# Antibody replacements against an SCP2 domain

The binder covers a patch of an SCP2 domain-containing protein from an Actinomycetes bacterium, where a helix lies beside several strands and two lysine-bearing loops.

Target sequence: MKLLSDEWLAFVSEQAAALPRSEGASLVMQHVVSGSPSGKVQCWVELRDGELVDLAVGKRADATCTITWTYEDALAALRGADLDVAFMRGRLKLDGDYRSFMYDLRPVFASPEGQALLAAVRSVTED

Starting antibody Fv: VH: EVQLVESGGVLVKPGGSLKLSCAASGFIFKFYAMSWVRQTPEKRLEWVATIDSNGKNPYYTDDVKGRFTVSRDNARNNLFLQMSHLRSEDTGIYYCSRSEGTDSLKFWGRGTTLTVSS VL: DIQMTQSPTSLSVSVGETVTITCRISENADDDLAWYQQKEGKSPQLLVYAADFLEDGVPSRFSGSGSGTQYSLKINSLQSEDFGNYYCQHDDSGVITFGGGTKVEIK

Co-folded model of the target and the binder:
């Protein structure tokens, strides 16, 4: 599956059903991804207390946090690249409520369920 | 294959009401924001409304705020435009379109024609 | 309010000529600029997105360029099937604006 394709998003949505409840991990993330095969591509993800509410292609006007990165850096992050290092080196830009992204989501993705999600998604994602 | 089919355009008197529909197929409808764009008799394209993929965040051009309501039924893959207090300047061809992640409108329906005239 | 000025309003040209259509935007568009073609009796069709990305299946004689407040669509060696109306479009945080259109017609 190509990163950010419809089938990729559907797979992510299915795998995210197993994510644990994590109180306070609530945000609407706007992703802006440059350097894809189609240039700049956008999608958004809504979480409520660590659980996936919805995700979709395009812009979400009420997004609480905007994450800007390249297609290559998003692939690297999916494969385990350190997001704190990427941020400090300017490979990842955060606008808005960056605390929700950097801190509130960390327990979700550090959990066994979050790691299983990342591994499953990594296994189906093309380079 | 992506298909968008608009319907409901007719002749309506000023002040009237009308509901347009758009039937979508060939893609995962709930993943995409959907837009209504109209084309005036002078061939200008005017954005009318967009609704987010979850159906909860409608956006309107200023001219139609308070008169038009965009909505969607994700279970049936339908987009709607409820129009009221119609004016002659609302006359045109109404297209539904899928909003892309690239900030463009790649897929357009064939359009449905609304005429607002005495 | 975003103001978009598309020029020229019309062109009368022959097959084989090179055509340039310009879109000016009152504020920096940050490359959120698309171009559409509409042939008589048809729906608009996407040609270019993100200022200079060519949509799949669009002939390579079409190209987009520009940045900031000024963008262009170029048609090299115009073909008979290229006559019609052309529109630019900008998306400003969900608010969509179209240019006034350019009619390209046979001389």
């Amino acid at each position: 599956m190509k990163l950010l394709s419809d089938e990729w998003l559907a797979f992510v949505s299915e795998q995210a059903a197993a994510l644990p409840r994590s109180e306070g991990a609530s945000l609407v993330m706007q992703h802006v991804v440059s350097g894809s095969p189609s240039g700049k591509v956008q999608c958004w993800v809504e979480l409520r207390d660590g659980e996936l509410v919805d995700l979709a292609v395009g812009k979400r006007a009420d997004a609480t946090c905007t994450i800007t990165w390249t297609y290559e850096d998003a692939l690297a992050a999916l494969r385990g690249a350190d997001l704190d290092v990427a941020f400090m080196r300017g490979r990842l830009k955060l606008d808005g409520d960056y605390r929700s992204f950097m801190y509130d989501l960390r327990p979700v993705f550090a959990s066994p369920e979050g790691q299983a999600l990342l591994a499953a998604v990594r296994s189906v994602t093309e380079d | 294959e992506v298909q968008l089919v608009e319907s409901g355009g007719v002749l309506v008197k000023p002040g009237g009401s009308l509901k347009l529909s758009c039937a979508a197929s060939g893609f995962i409808f709930k993943f995409y924001a959907m837009s209504w764009v109209r084309q005036t008799p002078e061939k200008r394209l005017e954005w009318v409304a967009t609704i987010d993929s979850n159906g909860k965040n409608p956006y309107y051009t200023d001219d139609v705020k308070g008169r038009f309501t965009v909505s969607r039924d994700n279970a049936r893959n339908n987009l709607f435009l409820q129009m009221s207090h119609l004016r002659s300047e609302d006359t045109g061809i109404y297209y539904c379109s899928r909003s892309e992640g690239t900030d463009s409108l790649k897929f357009w329906g064939r359009g449905t024609t609304l005429t607002v005239s005495s | 309010d975003i103001q978009m000025t598309q020029s020229p309003t019309s062109l009368s040209v022959s097959v084989g000529e090179t055509v340039t259509i310009t879109c000016r935007i009152s504020e920096n568009a940050d490359d959120d600029l698309a171009w559409y073609q509409q042939k008589e009796g048809k729906s608009p069709q996407l040609l270019v997105y993100a200022a200079d990305f060519l949509e799949d299946g669009v002939p390579s004689r079409f190209s987009g360029s520009g940045s900031g407040t000024q963008y262009s669509l170029k048609i090299n060696s115009l073909q008979s099937e290229d006559f019609g109306n052309y529109y630019c479009q900008h998306d400003d945080s969900g608010v969509i604006t179209f240019g006034g259109g350019t009619k390209v017609e046979i001389k």

Numbering runs sequentially along each chain and follows no antibody scheme. Binder residues are marked heavy or light, and unmarked residues belong to the target. All structures and outcomes here are computed, and none has been confirmed by experiment.

At the start, heavy F31 and Y32 lie against the helix around target D6 and the strand carrying V57. The heavy CDR-H3 loop meets target Q42, while light-chain residues face the loops holding target K40 and K59. Each variant is built on the running best and compared with it.

## Heavy F31Y

What does heavy F31Y, which adds a hydroxyl in CDR-H1, do?

Predicted binding is about the same, so the starting design stays. Like phenylalanine, tyrosine rests on target L9, A10 and L55 and keeps the backbone hydrogen bond to V57. Either ring seems to suit this nonpolar patch. A salt bridge also appears between light D30 and target K40, without evident benefit.

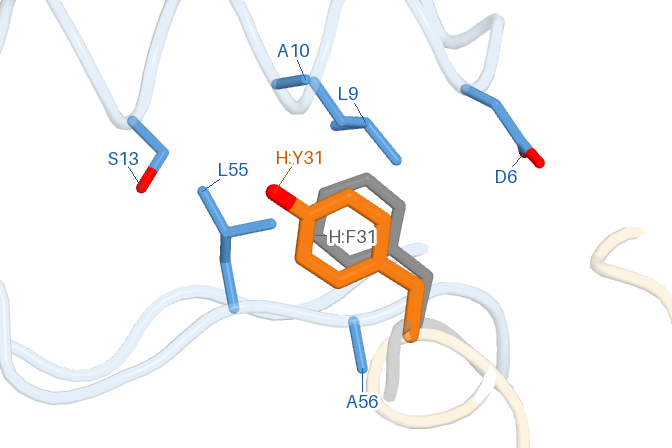
Heavy F31Y is shown near target L9, A10 and L55, with the old side chain gray, the new one orange and target residues blue. Dashes in these pictures mark polar contacts in a single prediction; some don't hold up in repeat predictions, and the text doesn't count them.

## Light S93V

How does light S93V in CDR-L3 fare?

It is predicted to improve binding and becomes the running best. Serine only grazes target K59, whereas valine settles against K59 and A61. A lysine has a long hydrocarbon stem beneath its charge, and the branched, nonpolar valine probably covers that stem and the nearby alanine better.

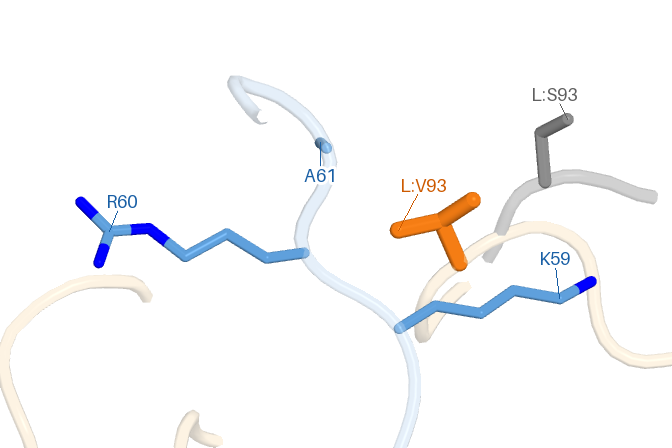
Light S93V is shown with target K59, R60 and A61.

## Heavy T102M

What follows from lengthening a CDR-H3 side chain with heavy T102M?

The modelled interaction gets weaker, and the replacement is dropped. Threonine brushes target S38, K40 and V41, while methionine only skims K59. The neighbours suffer too: heavy G101 loses its backbone hydrogen bond to target Q42, and heavy D103 loses its packing and salt bridge with K59. In this setting, methionine seems to unsettle the loop without finding a seat.

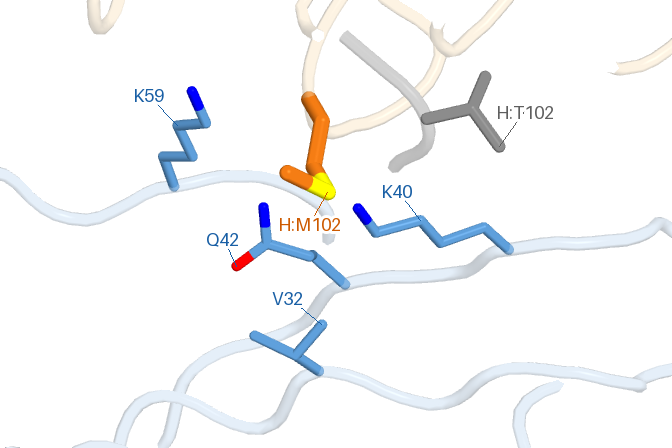
Heavy T102M is shown near target K40, Q42 and K59, with the old binder laid onto the new pose.

## Heavy S53L/heavy G101Q/light V93K

What happens when heavy S53L, heavy G101Q and light V93K come together?

They are expected to reduce affinity sharply and are discarded. The variant cannot be placed reliably, so its contacts are unknown. Beforehand, heavy S53 in CDR-H2 grazes target W44 and A56, heavy G101 bonds to Q42, and light V93 rests on K59 and A61. Crowding near target Q42 or repulsion from K59 is plausible, but no single replacement can be blamed.

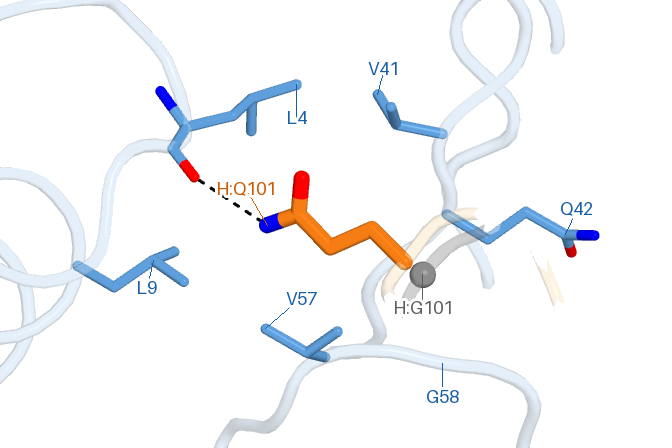
Heavy G101Q is shown with target V41, Q42 and V57.

## Heavy Y32H/heavy S53R/light F53H

How does the combination of heavy Y32H, heavy S53R and light F53H compare?

It is predicted to impair binding severely, leaving the running best unchanged. Again, no trustworthy arrangement emerges. The variant alters heavy Y32, which hydrogen-bonds to target D6 and lies against D6 and V57, and light F53, which covers G39. Smaller, polar histidines may fill these roles poorly, but their effects cannot be separated from that of the bulky arginine.

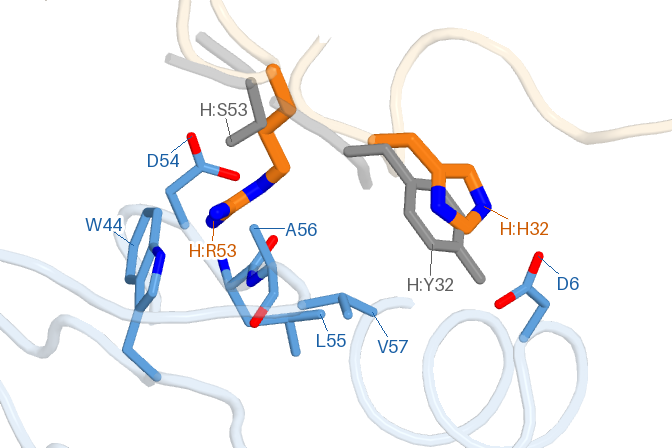
Heavy S53R and Y32H are shown near target D6, W44 and V57, with the variant laid onto the earlier design's pose.

## Light D32S

What is the effect of removing a CDR-L1 charge with light D32S?

Expected affinity hardly moves, and aspartate stays. Its salt bridge to target K59 gives way to a glancing contact from serine. The bridge apparently contributes little, as can happen when water competes for both charges.

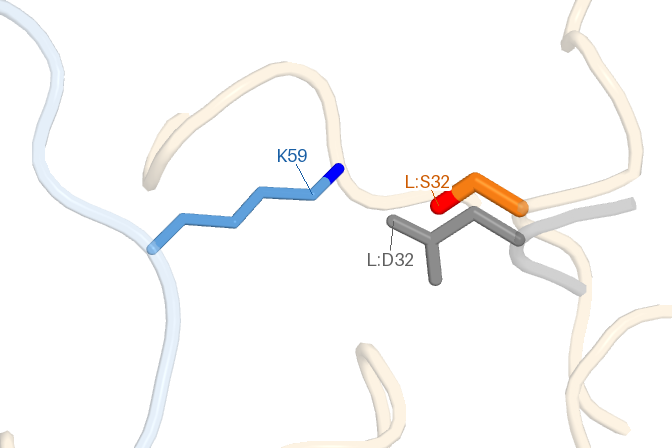
Light D32S is shown beside target K59.

## Heavy F31L/light Y49W/light D91L

What comes of combining heavy F31L, light Y49W and light D91L?

The set is expected to hurt binding and is not kept. Heavy L31 retains target L9 and the backbone bond to V57, but trades A10 and L55 for D6. Light Y49, in the framework, had rested on target S38, and light D91 had skimmed K59; neither successor makes a lasting contact. The binder shifts, pulling light F53 off target G39 and light V93 off K59. These scattered losses may explain the decline, without singling out one replacement.

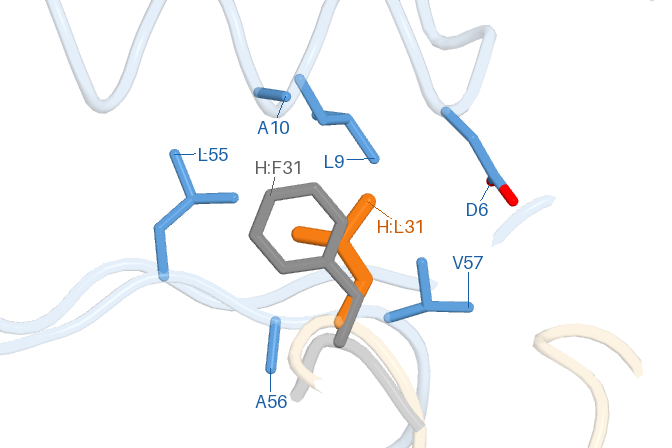
Heavy F31L is shown with target D6, L9, A10 and L55.

## Heavy Y32N

What does heavy Y32N do in CDR-H1?

The modelled interaction gets much weaker, so tyrosine stays. Asparagine just reaches target V57, losing both the hydrogen bond to D6 and the ring's packing on D6 and V57. Although it can form hydrogen bonds, it is probably too short to stand in for tyrosine here.

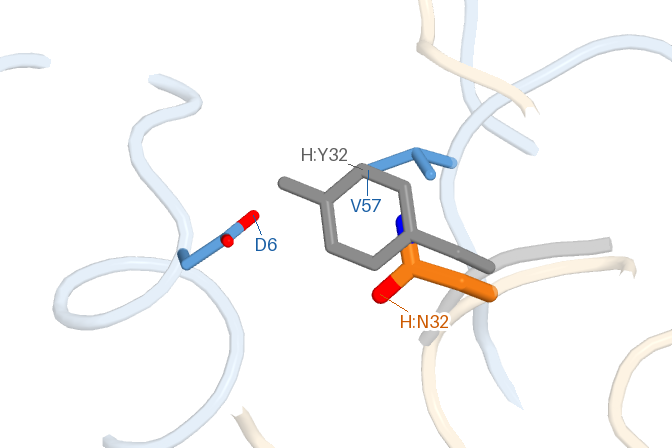
Heavy Y32N is shown with target D6 and V57.

## Heavy F31L/heavy G101V/light D30R

How do heavy F31L, heavy G101V and light D30R perform together?

Binding is predicted to be heavily impaired, and all are dropped. Heavy L31 again leaves target A10 and L55. Heavy V101 keeps a backbone hydrogen bond to Q42 and adds packing on V57, while light R30 loses the aspartate's faint contact with K40.

Heavy N54 gains contact with target D54, but heavy D103 loses its bond to Q42, and light Y49 and F53 leave S38 and G39. Valine may wedge the surfaces apart, or arginine may repel the lysine; the variant does not isolate either.

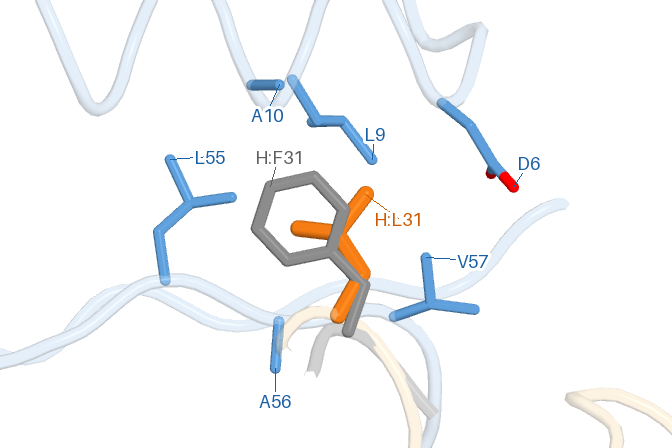
Heavy F31L is shown among target D6, L9, A10, L55 and V57.

## Heavy K30R/heavy T102M/light F53Y

What results from heavy K30R, heavy T102M and light F53Y?

Together they are expected to enhance affinity, and all enter the running best. Heavy R30 brushes target A10 and S13, where lysine had no stable contact. The ring at light 53 moves from target G39 to K40, plausibly lying along its stem. Heavy M102 has no persistent partner.

The binder shifts, giving up the backbone-to-backbone bond from heavy G101 to target Q42 and the packing of light Y49 on S38 and light V93 on K59. The contacts do not readily explain the gain. Since heavy T102M alone is predicted to hurt, its partners either outweigh it or change its effect.

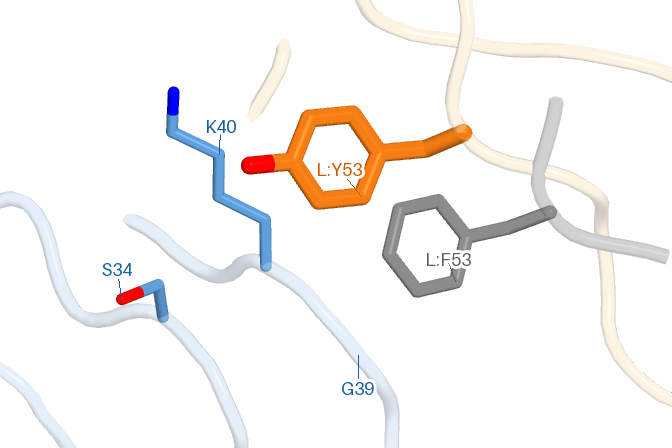
Light F53Y is shown with target S34, G39 and K40.

## Heavy D103G

What happens when heavy D103G removes a CDR-H3 side chain?

The modelled interaction gets stronger, making this the running best. Aspartate's packing and salt bridge with target K59 vanish, and glycine makes no regular contact. Elsewhere, heavy F31 gains target D6, heavy M102 gains V41, and light V93 returns to K59. A more flexible loop may let these nonpolar side chains settle, outweighing the lost charge pair.

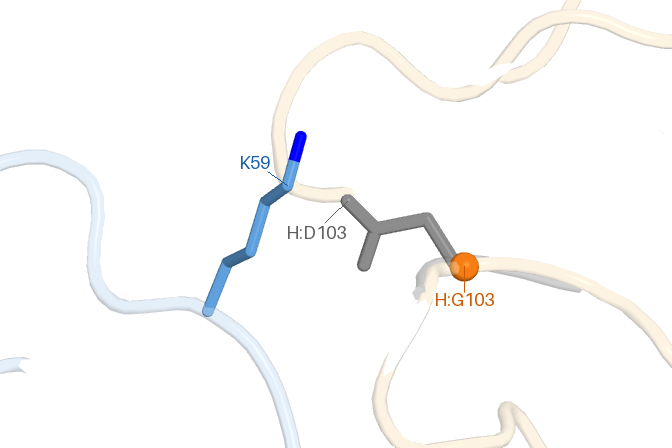
Heavy D103G is shown beside target K59.

## Light D32N

How does light D32N, an exchange of acid for amide, fare?

Predicted binding is essentially unchanged, and the replacement is not adopted. A hydrogen bond to target K59 takes the place of the salt bridge. As with serine, the negative charge seems dispensable.

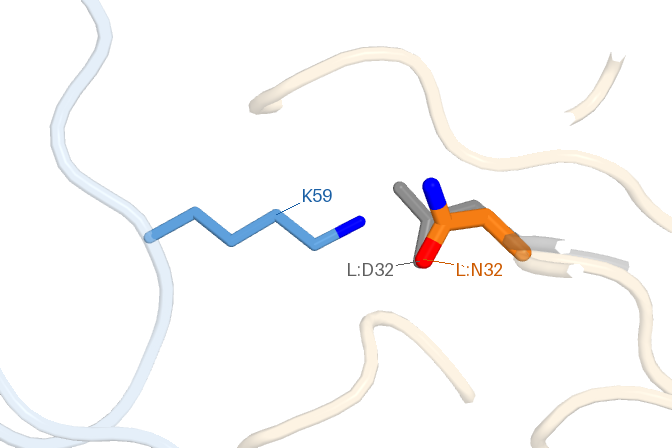
Light D32N is shown with target K59.

## Light Y49W

What does the framework replacement light Y49W do on its own?

It is expected neither to help nor to hurt, so tyrosine remains. In the running best, tyrosine hydrogen-bonds to the backbone of target S38 and K40. Tryptophan instead lies against G39 and K40, while heavy M102 loses V41. The broader ring may roughly repay what is lost.

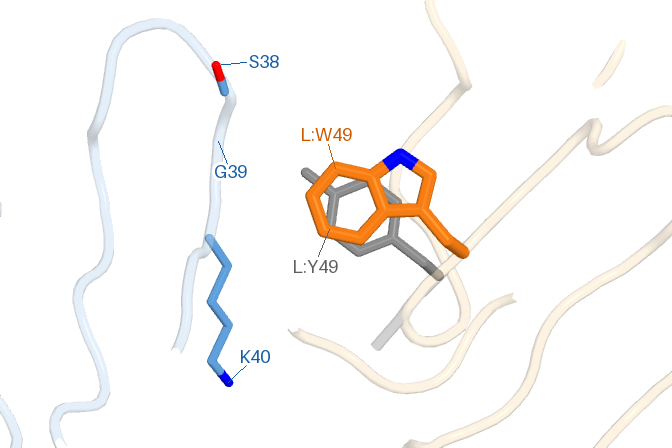
Light Y49W is shown with target S38, G39 and K40.

## Heavy G101W

What is the result of heavy G101W in CDR-H3?

It is predicted to impair binding greatly and is rejected. Tryptophan presses against target L4, L9, V41, Q42, C43 and V57, but the backbone hydrogen bond to Q42 disappears, and heavy F31 loses D6. More contact need not mean a better fit. Glutamine and valine here also belong to variants with large predicted losses, suggesting that the loop needs glycine's small size or flexibility.

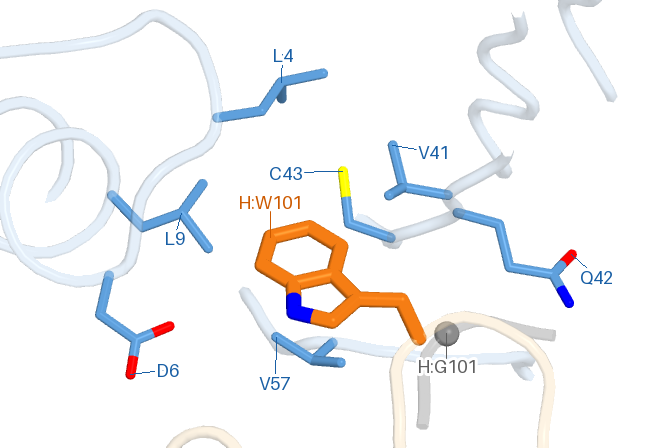
Heavy G101W is shown among target L4, L9, V41, Q42, C43 and V57.

## Light D32E

What does lengthening the acid with light D32E do?

The modelled interaction holds about level, and aspartate is retained. Glutamate forms a salt bridge with target K59 just as aspartate does, so the extra reach seems to add nothing.

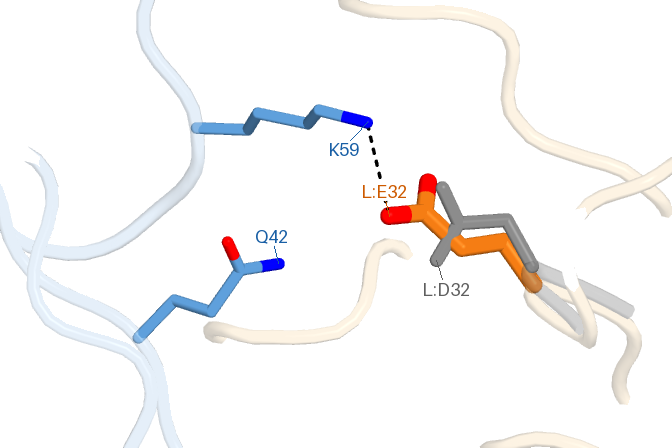
Light D32E is shown near target Q42 and K59.

## What this target wants from a binder

The overall best carries heavy K30R/T102M/D103G and light F53Y/S93V. It is predicted to bind far better than the start, with a confidently modelled interface.

Its sequences are: VH: EVQLVESGGVLVKPGGSLKLSCAASGFIFRFYAMSWVRQTPEKRLEWVATIDSNGKNPYYTDDVKGRFTVSRDNARNNLFLQMSHLRSEDTGIYYCSRSEGMGSLKFWGRGTTLTVSS VL: DIQMTQSPTSLSVSVGETVTITCRISENADDDLAWYQQKEGKSPQLLVYAADYLEDGVPSRFSGSGSGTQYSLKINSLQSEDFGNYYCQHDDVGVITFGGGTKVEIK

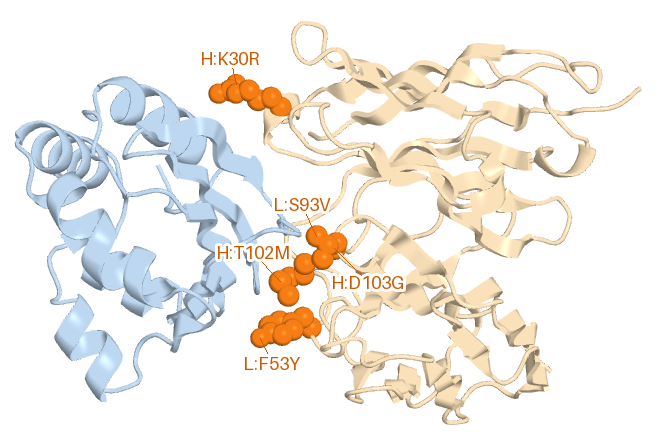
The whole final complex is shown with the target pale blue, the binder pale orange and side chains that differ from the start as orange spheres.

The predictions favor aromatic rings in CDR-H1: phenylalanine or tyrosine at heavy 31 over target L9, A10 and L55, and tyrosine at heavy 32 to bond with D6 and cover V57. Heavy I28 also contacts target D6.

In CDR-H3, they favor glycine at heavy 101, with its backbone bonded to target Q42, and glycine over aspartate at heavy 103. In that setting, heavy M102 lies along target K40, V41 and Q42, though it is unfavorable as a lone replacement in the earlier loop.

Around the target's lysines, packing seems to matter more than charge pairing. Light V93 covers K59, R60 and A61, light Y53 rests on K40, and light 49 accepts tyrosine or tryptophan beside that loop. Light 32 tolerates aspartate, glutamate, asparagine or serine.

The clearest things to avoid, by these predictions, are bulk at heavy 101 and a short side chain at heavy 32. Leucine at heavy 31 and new positive charges facing the lysines are also suspect, but appear only alongside other replacements.